# Shaping a Nanobody Against a SUI1 Domain

The target was a SUI1 domain-containing protein from Planctomycetota. Its binding site spanned several strands, neighbouring loops and part of a helix. All structures and binding effects described here were predicted by computer, not measured.

Target sequence: MAGLFDGTPLERPVTCSHCNEPVDACACPRDASGEVLLAKDQPVRIRVEKRKKGKHVTVISGIDPVASDLATILKKLKSACAAGGTISDGAIEIQGDHADRVQKELDGLGFRSRIVR

Starting nanobody: QVQLQESGGGLVQPGGSLRLSCAASGRTFSYFRMGWFRQAPGKGREFVASINSNGDSTDYTDSVKGRFTISRDNAKNTMYLQMNNLKPEDTATYYCARLFRDPFDPGRLVADHWGQGTQVTVSS

Residues are numbered sequentially along each chain, not by an antibody scheme. At the start, the binder's CDR1 and CDR2 loops gathered around target Asp89 and Gly90, while CDR3 reached target Arg45 and Arg47. Each candidate was built on the incumbent, the best design so far, and replaced it only by ranking higher.

## 1. S53F

Binder Ser53, in CDR2, rested against target Ser88 and hydrogen-bonded with the backbone and side chain of Asp89. With phenylalanine there, the candidate ranked lower. No reliable pose emerged, plausibly because a bulky ring cannot replace a small hydroxyl in a polar network.

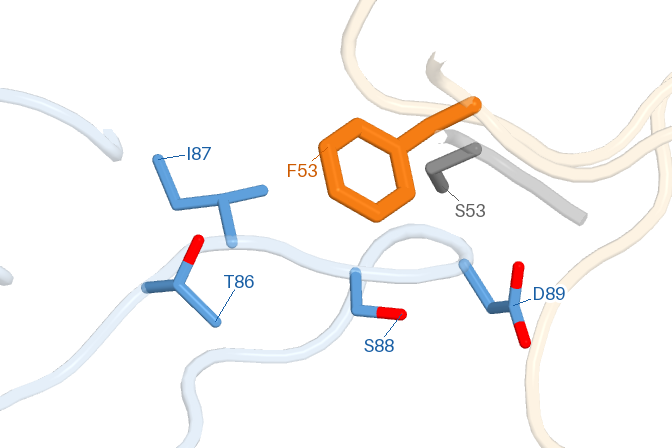
S53F near target Ile87, Ser88 and Asp89, with the old side chain gray, the new one orange and target residues blue. In every panel, a dashed line is a polar contact in that particular model; the discussion ignores those that don't recur across predictions.

## 2. Y31L

In CDR1, binder Tyr31 lay against target Leu70 and Ile87 and made backbone hydrogen bonds with Asp89 and Gly90. The leucine variant was predicted to bind worse. Its placement was uncertain, but leucine may cover this hydrophobic patch less well than tyrosine.

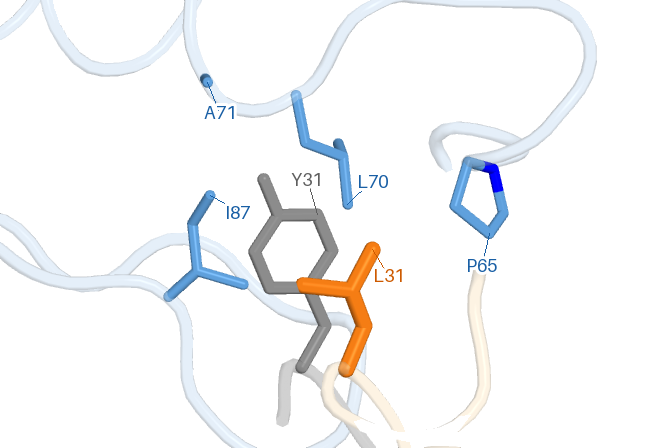
Y31L beside target Pro65, Leu70, Ala71 and Ile87.

## 3. Y31R and S53T

This candidate changed both binder Tyr31, on the hydrophobic patch, and Ser53, bonded to target Asp89. It came out behind in the prediction, without a dependable pose. Either a charge near nonpolar residues or threonine's extra methyl group could have been responsible.

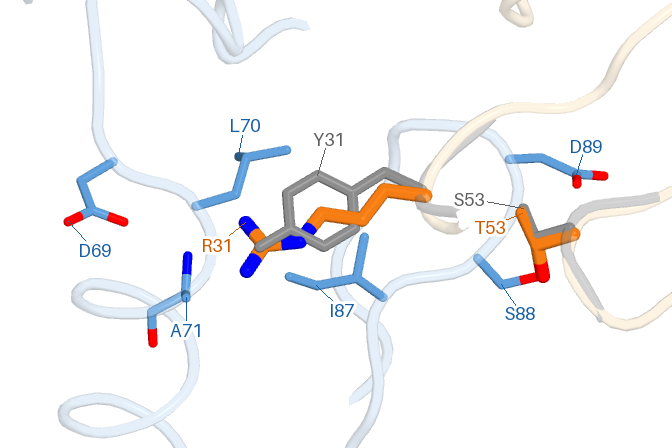
Y31R and S53T, laid onto the earlier design's pose, near target Leu70, Ile87, Ser88 and Asp89.

## 4. Y31F and P103W

Binder Tyr31, beside target Leu70, lost its hydroxyl, while CDR3 Pro103, which touched target Ser61 and Gly62, became tryptophan. The pair ranked worse and could not be placed reliably. Replacing a compact, rigid proline may have disturbed the loop, although neither mutation was tested alone.

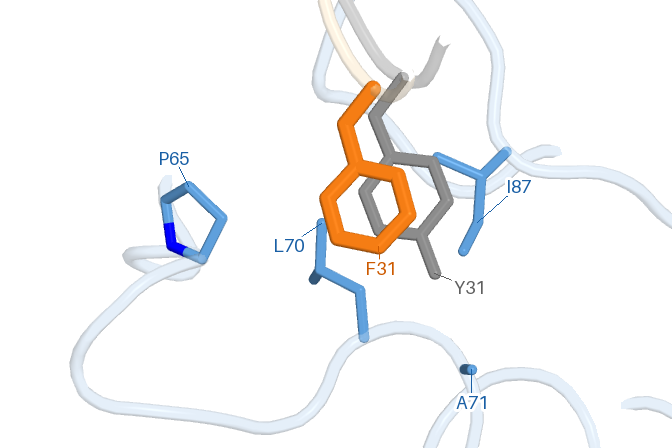
Y31F beside target Pro65, Leu70, Ala71 and Ile87.

## 5. L109Y

Binder Leu109, in CDR3, had no consistent contact with the target. With tyrosine there, the candidate was predicted to bind far more tightly and became the incumbent. Tyr109 leaned on target Asp89 and hydrogen-bonded to it, suggesting that a longer side chain with a polar tip reached a partner that leucine could not.

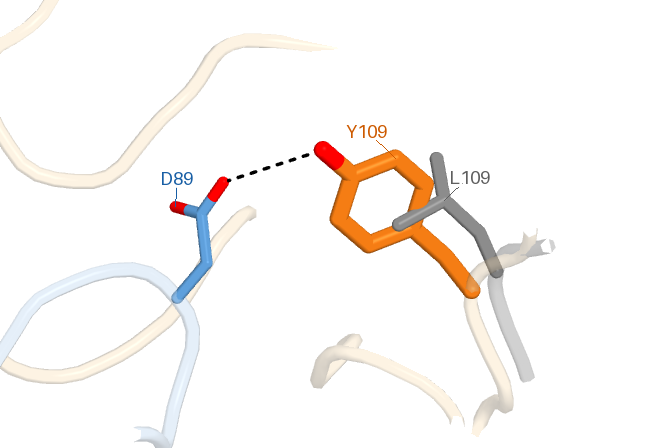
L109Y next to target Asp89.

## 6. R101Q

Binder Arg101, in CDR3, formed a salt bridge with target Glu49 near the like-charged Arg51. It also touched target Asp89 and shared a backbone hydrogen bond with it. The glutamine variant ranked far lower. Only the backbone bond survived, so the salt bridge and packing probably outweighed any repulsion from Arg51.

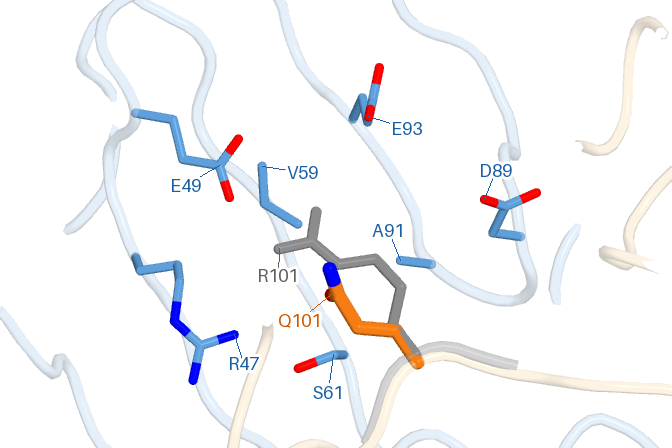
R101Q among target Arg47, Glu49, Asp89 and Glu93.

## 7. F100Q

Binder Phe100, in CDR3, only grazed target Asp89 and Gly90. Glutamine came out far ahead in the prediction and was carried forward with L109Y. Gln100 settled against target Gly90, although binder Tyr109 lost its hydrogen bond to Asp89. A slimmer, polar side chain may suit this stretch of loop backbone better than an aromatic ring.

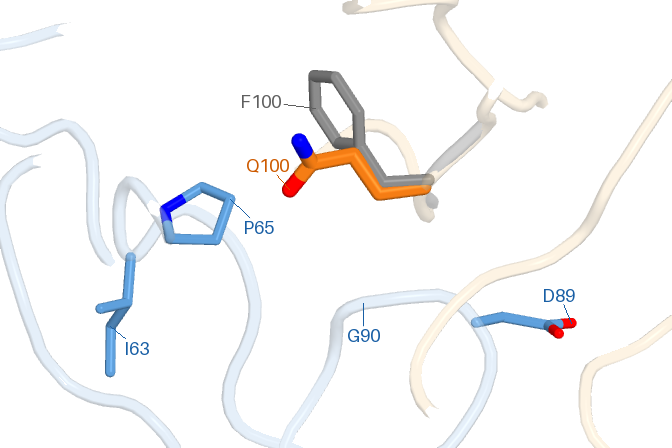
F100Q near target Ile63, Pro65, Asp89 and Gly90.

## 8. Q100R

Binder Gln100, resting on target Gly90, was next changed to arginine. Predicted binding was far weaker. Arg100 merely brushed target residues 62 to 65, Asp89 and Gly90, though binder Pro103 gained contact with target Arg45. Like phenylalanine, arginine may have been too large to sit snugly.

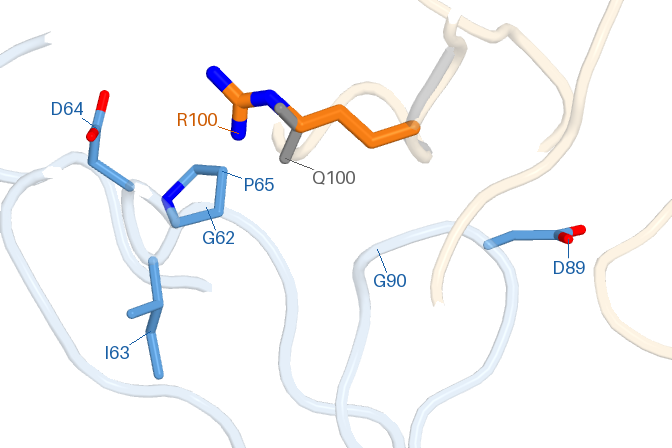
Q100R near target Gly62, Asp64, Pro65, Asp89 and Gly90.

## 9. F32Y and D105G

Binder Phe32, in CDR1, sat against target Pro65 and Gly90, while CDR3 Asp105 scarcely reached target Arg47. The double mutant ranked far worse, and its pose was unresolved. An added hydroxyl might have crowded the ring's site, or glycine might have loosened CDR3.

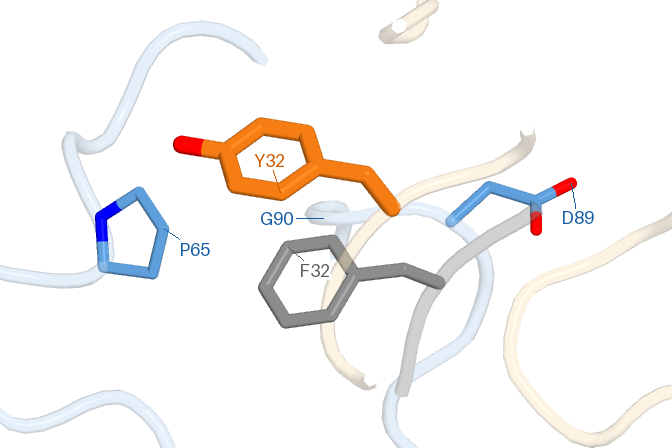
F32Y beside target Pro65, Asp89 and Gly90.

## 10. R33S and D112G

Binder Arg33, in CDR1, lay against target Asp89 in a salt bridge, and CDR3 Asp112 grazed target Pro65. Mutating both put the candidate far behind in the prediction. With no trustworthy pose, the loss could not be assigned to either mutation.

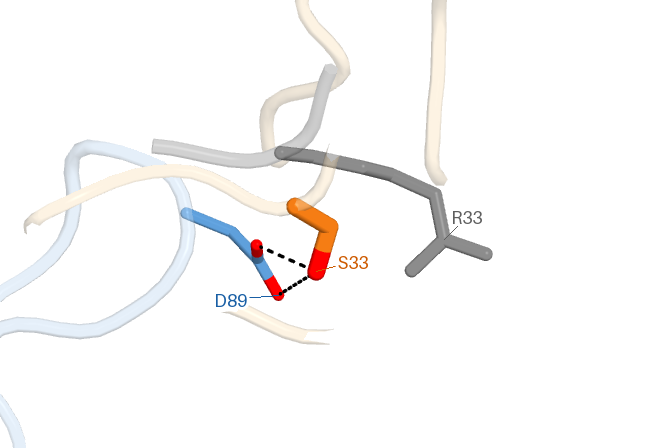
R33S next to target Asp89.

## 11. R33K and R101D

These mutations altered binder Arg33 and Arg101, the salt-bridge partners of target Asp89 and Glu49, respectively. The candidate was predicted to bind far worse and had no settled pose. Lysine kept its position's positive charge, so the charge reversal near Glu49 seemed the likelier cause, consistent with R101Q.

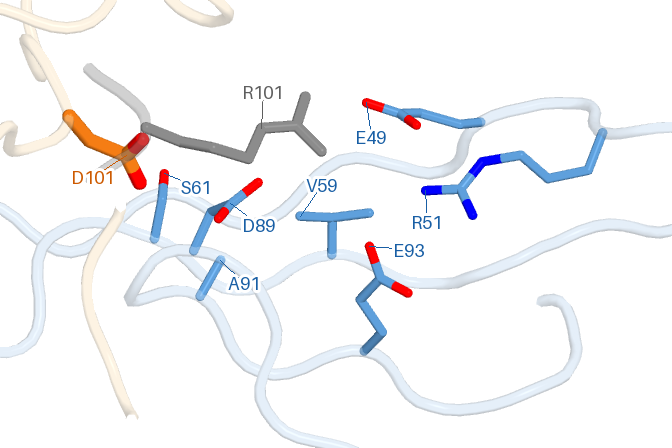
R101D among target Glu49, Arg51, Asp89 and Glu93.

## 12. R98K

Binder Arg98, at the base of CDR3, made only glancing contact with target Pro65. Lysine ranked far lower. It touched Pro65 just as lightly, and binder Tyr109 even regained its hydrogen bond to target Asp89, so the contacts did not explain the result.

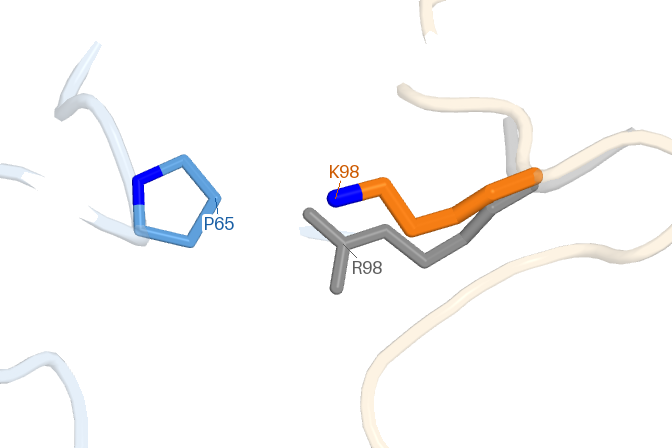
R98K near target Pro65.

## 13. R33A and H113I

Alanine replaced binder Arg33, the partner of target Asp89, and isoleucine replaced CDR3 His113, which skimmed target Ala32. This candidate ranked better and became the incumbent.

Ala33 still touched Asp89, without a salt bridge, and Ile113 remained peripheral. Binder Phe32 gained contact with target Leu70, and binder Tyr109 recovered its hydrogen bond to Asp89. A smaller residue 33 may have let its neighbours settle, but the mutations' contributions were not separated.

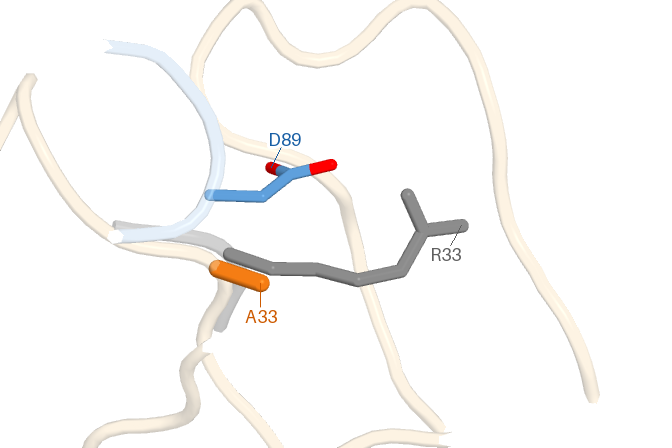
R33A next to target Asp89.

## 14. F32V

Binder Phe32 now contacted target Pro65, Leu70 and Gly90. With valine in its place, the candidate was predicted to bind far more weakly. No clear pose was found; valine was probably too short to span that surface.

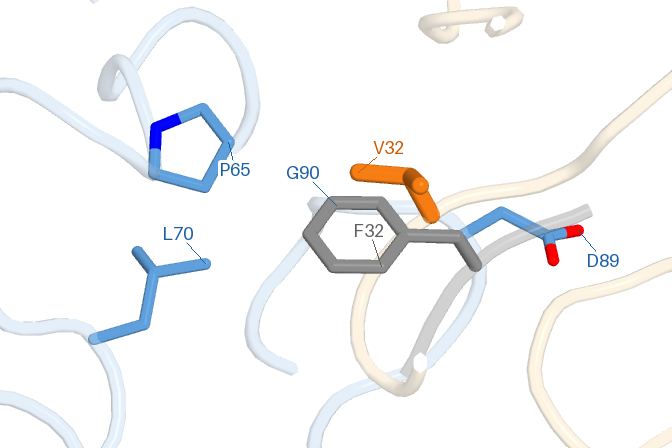
F32V near target Pro65, Leu70, Asp89 and Gly90.

## 15. A33I

Binder Ala33, lying against target Asp89, became isoleucine. The candidate ranked far worse and could not be positioned with confidence. Because the long, flexible arginine had fitted here, branching near the backbone was a likelier problem than size alone.

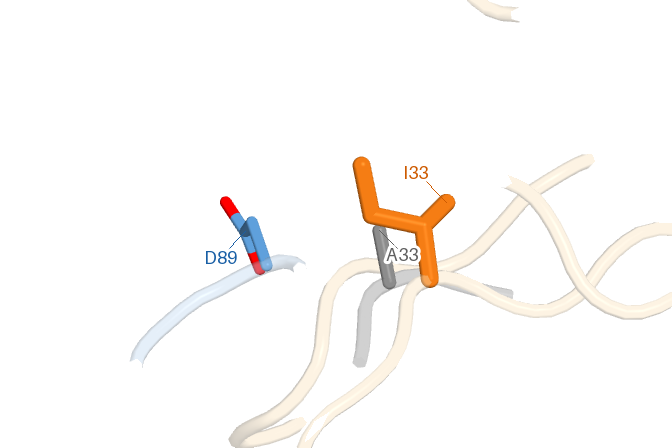
A33I next to target Asp89.

## What the target wants from a binder

The best design was candidate 13, carrying R33A, F100Q, L109Y and H113I. It ranked far higher than the start, and its interface was predicted with confidence.

Final sequence: QVQLQESGGGLVQPGGSLRLSCAASGRTFSYFAMGWFRQAPGKGREFVASINSNGDSTDYTDSVKGRFTISRDNAKNTMYLQMNNLKPEDTATYYCARLQRDPFDPGRYVADIWGQGTQVTVSS

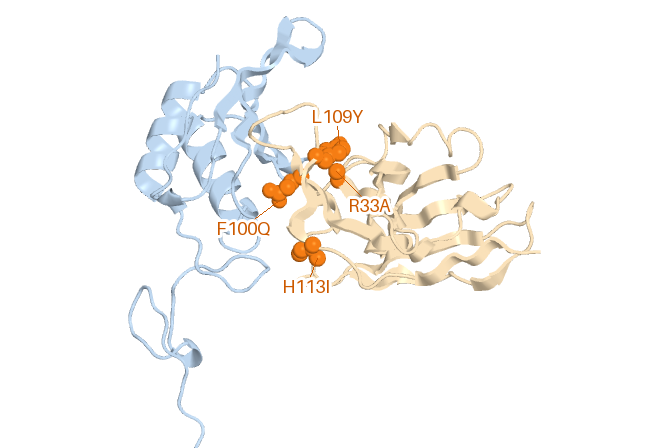
The final complex, with the target pale blue, the binder pale orange and side chains that differ from the start as orange spheres.

The predictions favored a binder that surrounds target Asp89 and Gly90, using backbone hydrogen bonds from binder positions 31 and 101, hydroxyls from Ser53 and Tyr109, and a moderately sized, polar Gln100. Alanine at 33, alongside Ile113, made a salt bridge to Asp89 unnecessary.

Around this centre, they favored aromatic binder residues Tyr31 and Phe32 on the hydrophobic patch, and a positive Arg101 facing target Glu49. Binder Pro103, Phe104 and Pro106 covered the region around target Arg45 and Arg47, although none was varied alone.

The predictions disfavored a bulky ring at 53, phenylalanine or arginine at 100, isoleucine at 33, smaller aliphatic residues at 31 or 32, and loss of the positive charge at 101. They also favored keeping binder Arg98, showing that a residue with little target contact is not necessarily free to change.